The target is the ferrous iron transporter FeoA-like domain-containing protein from Thermoprotei.

Target sequence: MIPLSTAQEGSLVRVVNVMSGKGLMLRLAELGITPGSIVRVVKVFGSGPILLDVKGSRIAIGRGAAMKIFVEVIGGER

Starting binder: PSEDEVLLRLLAEFYEVIKSVGEKDSAGLLEEGREYMRKNGGSIREFLEKVKDELNLVYDDDDIEYYRKELEEEQ

Predicted structure:
Amino acid sequence: MIPLSTAQEGSLVRVVNVMSGKGLMLRLAELGITPGSIVRVVKVFGSGPILLDVKGSRIAIGRGAAMKIFVEVIGGER
Amino acid sequence: PSEDEVLLRLLAEFYEVIKSVGEKDSAGLLEEGREYMRKNGGSIREFLEKVKDELNLVYDDDDIEYYRKELEEEQ
Repeated sequence: MIPLSTAQEGSLVRVVNVMSGKGLMLRLAELGITPGSIVRVVKVFGSGPILLDVKGSRIAIGRGAAMKIFVEVIGGER
Repeated sequence: PSEDEVLLRLLAEFYEVIKSVGEKDSAGLLEEGREYMRKNGGSIREFLEKVKDELNLVYDDDDIEYYRKELEEEQ
């Protein structure tokens, strides 16, 4: 289990837990990011935001928010 | 640095990510934000609230504070 902020570009991850305040948690849920969700890490830019794909929708997330989302890597071949 | 400056830096960084995948004309978006702030007396915060759902942007106070500190160090 790792923070989403440390996931490698190209990896496929499953959300295990969200350890944030209620506001961020609700925002993430609106975008389909909840425990059990499958997320692909599309692009990683140094210390900048991370681009995600969730069910075909692209989401740009900041490293501050991403460090509060804990995931397990389930693949990385696509 | 002012709140508007910090939020413009945040928007620019998110814009670079969105631009990298060719999803949208990203040069126009950043300029629209700056122009909105200048012409309408609105804040960049108001602009971000209008577009964050359209662009699926996610950030929190830690992200904002990170960019505030970067701007302070550049001075």

All structures and binding effects here are computational predictions, not experimental measurements.

## Trial 1

Problem: Binder V17, in helix 1, contacts target F45, P49 and L51; binder K52, in helix 3, hydrogen-bonds through its backbone to target R27. Is V17L with K52W predicted to be deleterious to binding?

Solution: Yes, deleterious, so the starting design remains the baseline, the best so far. L17 adds target K43 and I50, and W52 rests against R27, but binder S20 loses target F45. These contacts do not explain the decline.

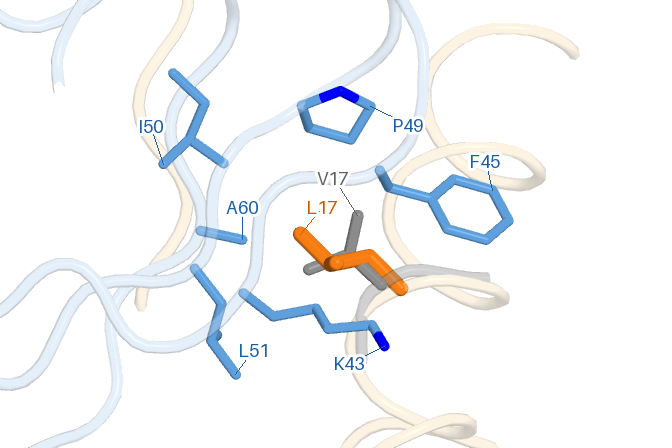
V17L near target F45, P49 and L51, with the old side chain gray, the new one orange and target residues blue. The close-ups each come from a single predicted structure, whose polar contacts are dashed; a bond that most other predictions lack is treated as absent in the text.

## Trial 2

Problem: In binder helix 4, D62 forms a salt bridge with target K68, and D63 hydrogen-bonds to the backbone of target R63, G64 and A65. Do D62Y and D63N make the modelled binder stick better?

Solution: No, they make predicted binding much worse. The bridge and hydrogen bonds disappear. Negative charge probably suits both the lysine and the backbone amides at the start of this target helix.

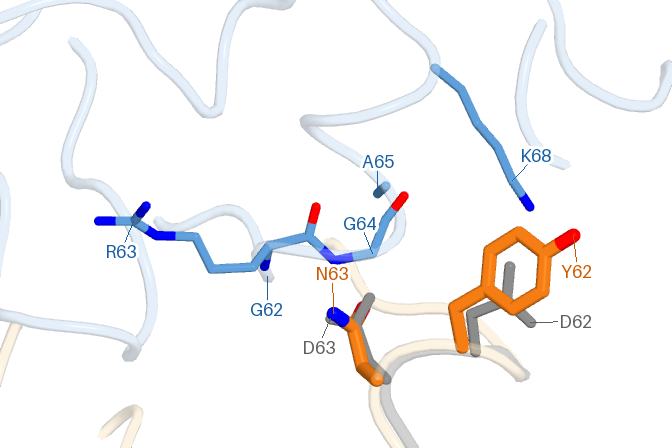
D62Y and D63N near target G62 to A65 and K68.

## Trial 3

Problem: I18, in helix 1, grazes target A60, and Y66, in helix 4, hydrogen-bonds to target S47. What do I18L and Y66M do to predicted affinity?

Solution: They raise it, and both join the baseline. L18 brushes target L51, while M66 lies against target R63. Flexible methionine may suit the arginine's hydrocarbon stem, though neither mutation is tested alone.

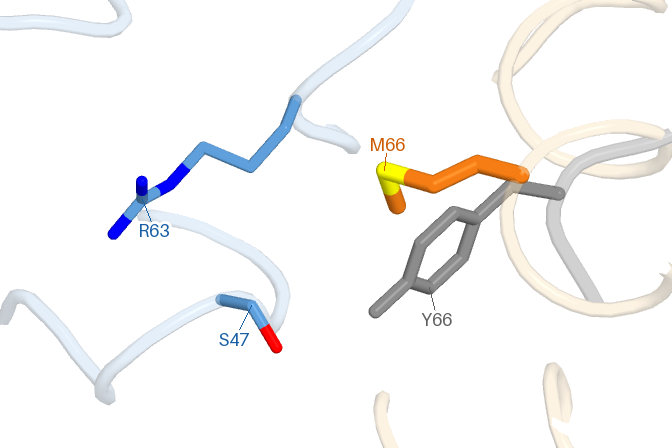
Y66M with target S47 and R63.

## Trial 4

Problem: Loop residue V58 pairs its backbone with target A60 and G62 and touches I61; binder D62 bridges to target K68. Do V58D and D62E leave predicted affinity intact?

Solution: No, it drops sharply, and the complex cannot be modelled reliably. Any explanation is tentative, but charge at 58 probably sits poorly among hydrophobic target residues.

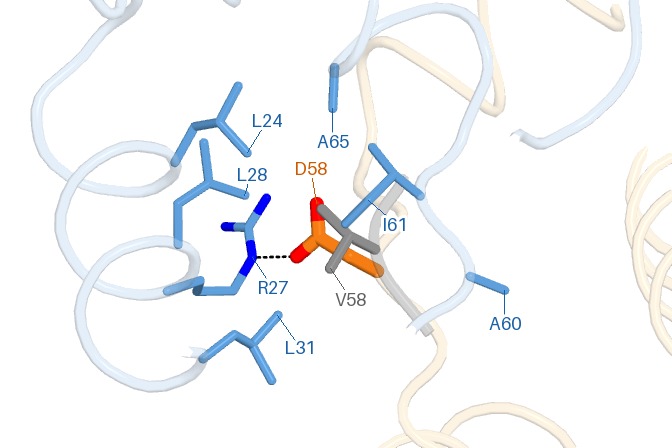
V58D near target L24, L28, L31 and I61.

## Trial 5

Problem: F14, in helix 1, sits against target P49, A60 and I61; loop residue E23 skims target R58. What's the verdict on F14W with E23S?

Solution: Very unfavourable, with much weaker predicted binding. W14 adds target G62, but S23 makes no lasting contact, and binder E13 and M66 lose target P49 and R63 respectively. The larger ring may disturb the fit.

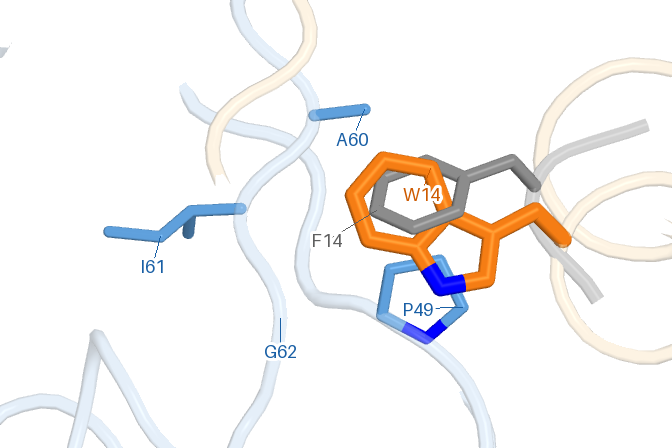
F14W with target P49, A60, I61 and G62.

## Trial 6

Problem: E23 lightly touches target R58, and the backbone of loop residue L57 hydrogen-bonds to target R27. Are E23K and L57I predicted to harm binding?

Solution: Yes, they are deleterious. I57 keeps the hydrogen bond, while K23 has no stable partner. Lysine may be repelled by target R58, or isoleucine's branching may suit the loop poorly.

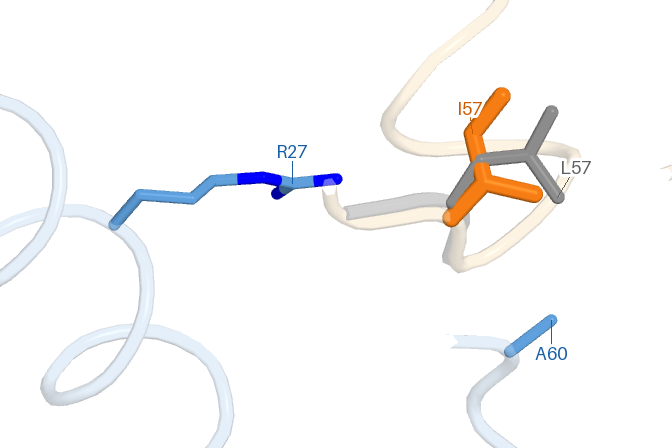
L57I with target R27 and A60.

## Trial 7

Problem: V17 now contacts target K43 and F45, while E70, in helix 4, grazes target S47. Does V17L with E70K make the binder stick better?

Solution: Yes, predicted binding improves, and both enter the baseline. L17 reaches target K43, P49, I50 and L51, and K70 hydrogen-bonds to S47. Leucine probably covers this largely hydrophobic surface better, so trial 1's decline may reflect K52W or the different background.

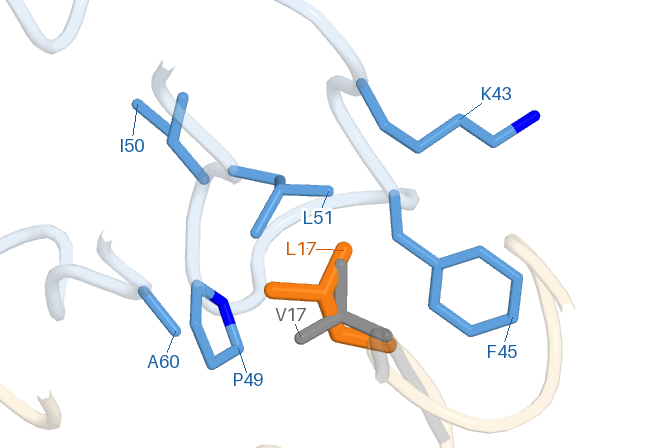
V17L with target K43, F45 and P49 to L51.

## Trial 8

Problem: L30, in helix 2, has no regular target contact. Loop residue N56 hydrogen-bonds to the backbone of target R58 and A60 and touches I59. What do L30V and N56G do to predicted affinity?

Solution: They lower it. V30 stays off the interface, and G56 keeps only the backbone bond to A60. Glycine removes the side-chain contacts and may loosen the loop.

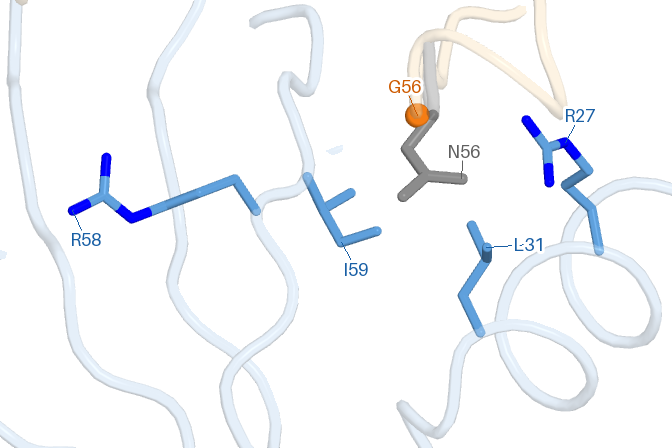
N56G near target R27, L31, R58 and I59.

## Trial 9

Problem: L17 covers target K43 and P49 to L51, and L57's backbone bonds to target R27. Do L17V and L57F leave predicted affinity intact?

Solution: No, it falls steeply. V17 trades target K43 and I50 for F45; F57 keeps its bond and adds target A60. Salt bridges from binder E23 and D53 vanish, suggesting a shifted interface.

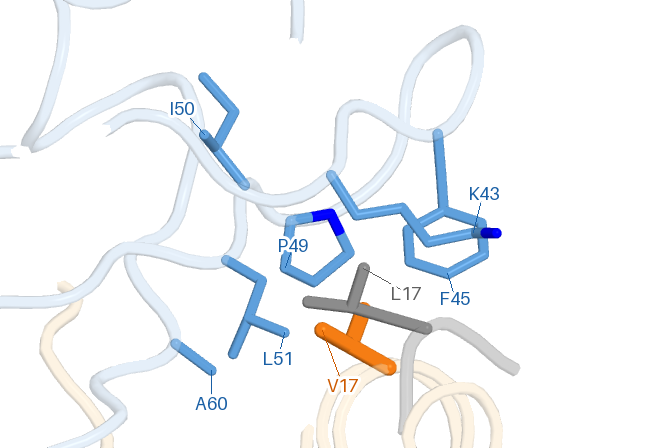
L17V with target K43, F45 and P49 to L51.

## Trial 10

Problem: E23 forms a salt bridge with target R58, and D53, in helix 3, forms another with target R27. What's the verdict on E23L with D53N?

Solution: Unfavourable, with weaker predicted binding. L23 loses contact, and N53 makes only a hydrogen bond to R27. These arginines likely prefer acidic partners.

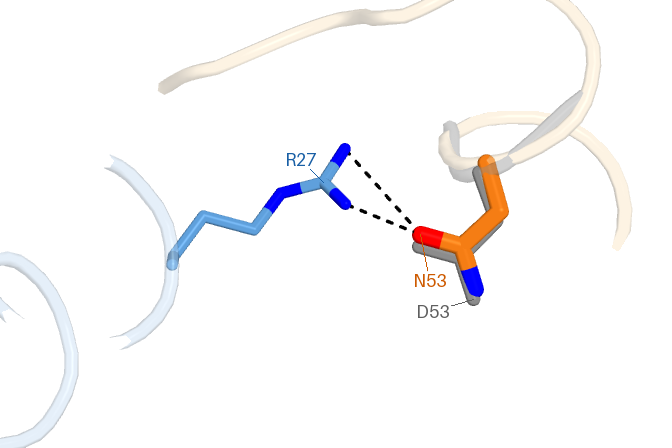
D53N with target R27.

## Trial 11

Problem: L17 lies across target K43 and P49 to L51; Y67, in helix 4, brushes target G48 and P49. Is L17V with Y67A expected to be deleterious?

Solution: Yes, predicted binding weakens. V17 keeps only K43 and P49, and A67 has no consistent contact. Valine seems too short to cover the patch fully.

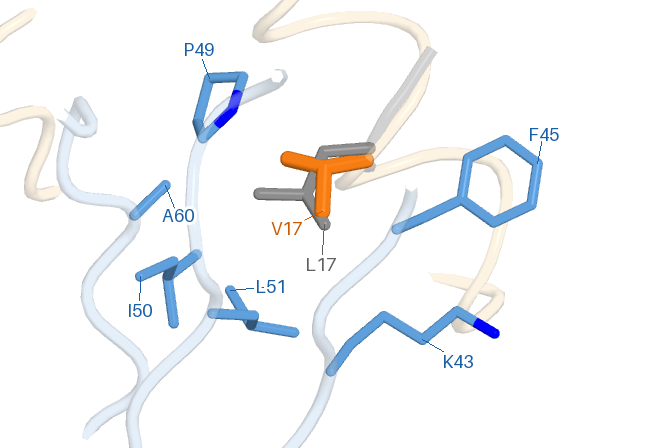
L17V near target K43, P49, I50 and L51.

## Trial 12

Problem: E13, in helix 1, touches target P49. Loop residue D60 contacts target A65 and bridges to K68. Would E13P and D60E help the binder stick?

Solution: No, predicted binding gets far worse. P13 adds target F45 and E60 keeps the bridge, but binder D62 loses its packing against target G64, M67 and K68. Proline may distort helix 1, or the longer glutamate may displace D62.

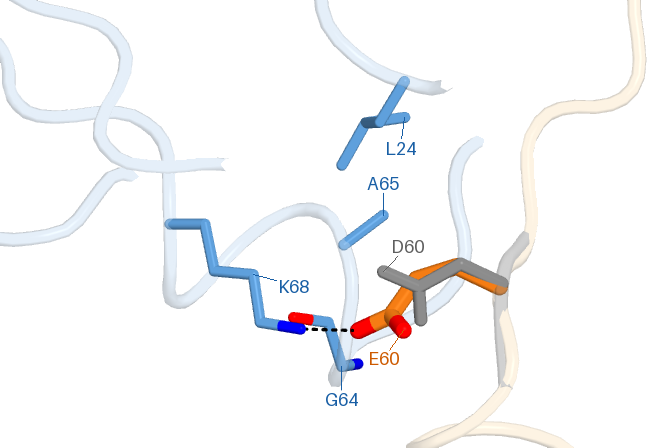
D60E with target L24, G64, A65 and K68.

## Trial 13

Problem: In the loop, L57 bonds through its backbone to target R27, and Y59 skims target A65. What do L57V and Y59I do to predicted affinity?

Solution: They lower it greatly. V57 merely grazes target A60, I59 loses contact, and target R27 loses both the backbone bond and its bridge to binder D53. Branching close to the backbone may reshape the loop.

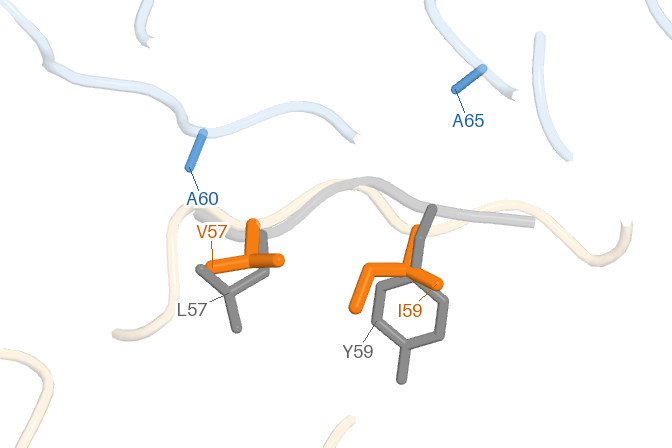
L57V and Y59I with target A60 and A65.

## Trial 14

Problem: L17 spans target K43 and P49 to L51, while binder D63 bonds to the backbone of target R63 to A65. Does predicted affinity survive L17A and D63S intact?

Solution: No, it drops heavily. A17 retains only P49 and L51, and S63 loses the bond to target R63. Both side chains are probably too small, and serine also lacks the charge.

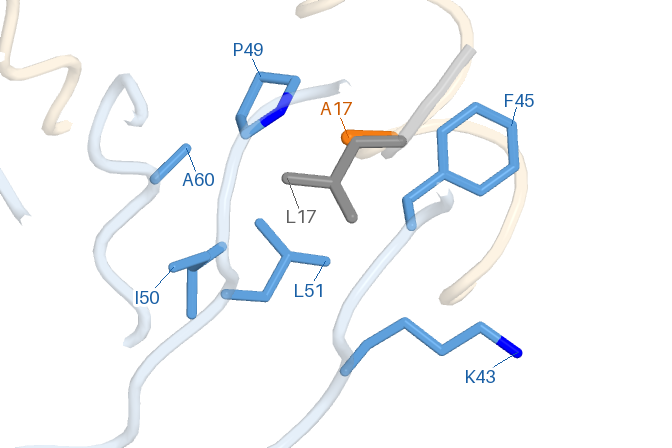
L17A with target K43, F45 and P49 to L51.

## Trial 15

Problem: Binder D63 hydrogen-bonds to the backbone of target R63 to A65, and Y67 lightly touches target G48 and P49. What's the verdict on D63N with Y67F?

Solution: Strongly unfavourable in the prediction. N63 hydrogen-bonds only to A65, and F67 makes no lasting contact. Asparagine is about aspartate's size but neutral and a poorer acceptor, which points again to the carboxylate.

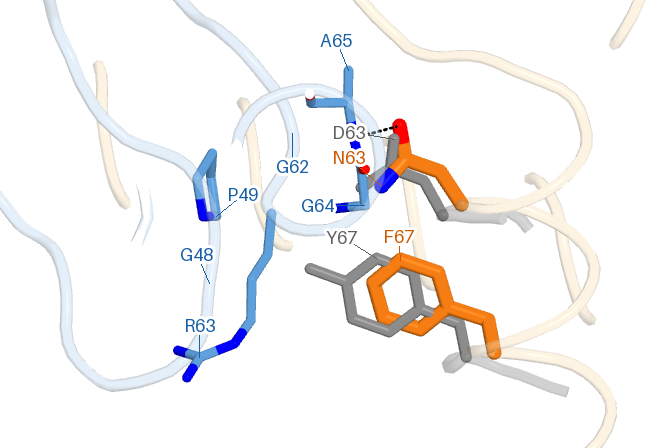
D63N and Y67F near target G48, P49 and G62 to A65.

## Trial 16

Problem: S20, in helix 1, touches target F45, and L57's backbone bonds to target R27. Are S20T and L57F predicted to be deleterious?

Solution: Yes, severely. T20 loses F45, and F57 meets target A60 but gives up the R27 bond. Alongside trial 9, this suggests the loop accommodates a ring poorly at 57.

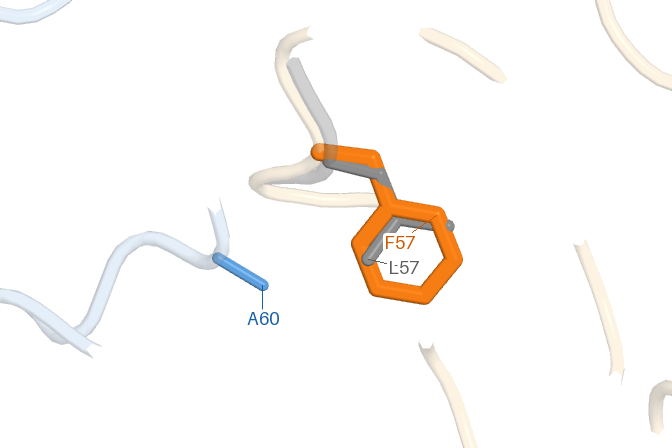
L57F with target A60.

## Trial 17

Problem: Y15, in helix 1, has no persistent target contact, and Y67 grazes target G48 and P49. Do Y15Q and Y67A make the binder stick better?

Solution: No, predicted binding stays roughly where it was, and the baseline stands. Neither new residue holds a target contact. Y67 appears dispensable, making L17V the likelier cause of trial 11's decline.

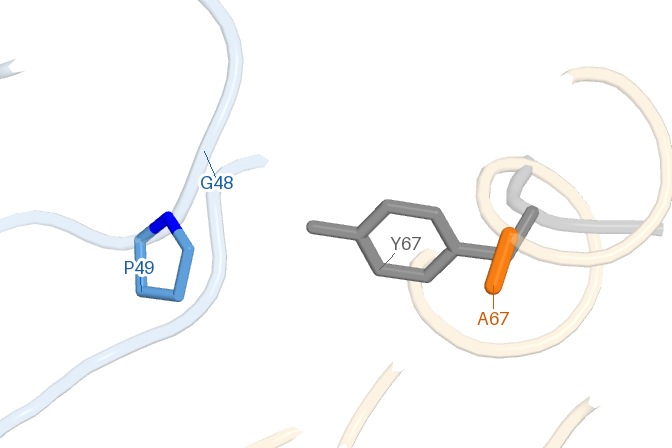
Y67A near target G48 and P49.

## What the target wants

The best design, from trial 7, carries V17L, I18L, Y66M and E70K. It is predicted to bind far better than the start, with a confidently modelled interface.

Final binder: PSEDEVLLRLLAEFYELLKSVGEKDSAGLLEEGREYMRKNGGSIREFLEKVKDELNLVYDDDDIEMYRKKLEEEQ

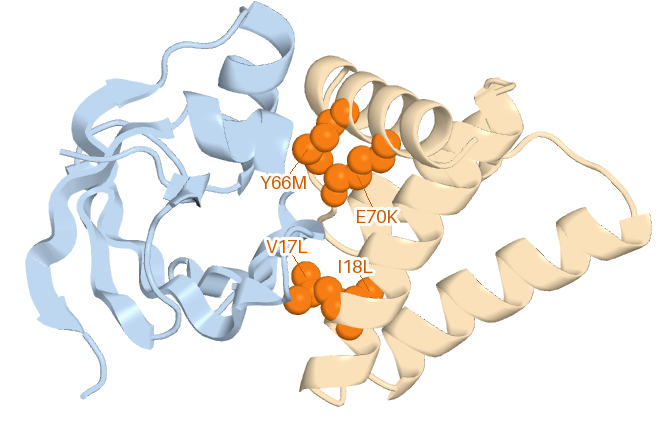
The final complex, with the target pale blue, the binder pale orange and side chains differing from the start as orange spheres.

Because mutations come in pairs, preferences at single positions are inferences. The predictions favor hydrophobic F14 and L17 over the target surface around P49, and a loop of N56, L57 and V58 whose backbone pairs with the target strand at A60 and bonds to target R27.

They also favor acidic partners for the target's positive groups: binder E23 for R58, D53 for R27, and D60 and D62 for K68. Aspartate at binder 63 appears especially valuable, capping the start of a target helix. Binder M66 against target R63 and K70 beside target S47 each come with a predicted gain.

Predicted binding suffers in designs that remove those acids, shrink L17, enlarge F14, replace N56 or L57, put charge at 58 or place proline in helix 1. Extra contacts alone do not guarantee improvement.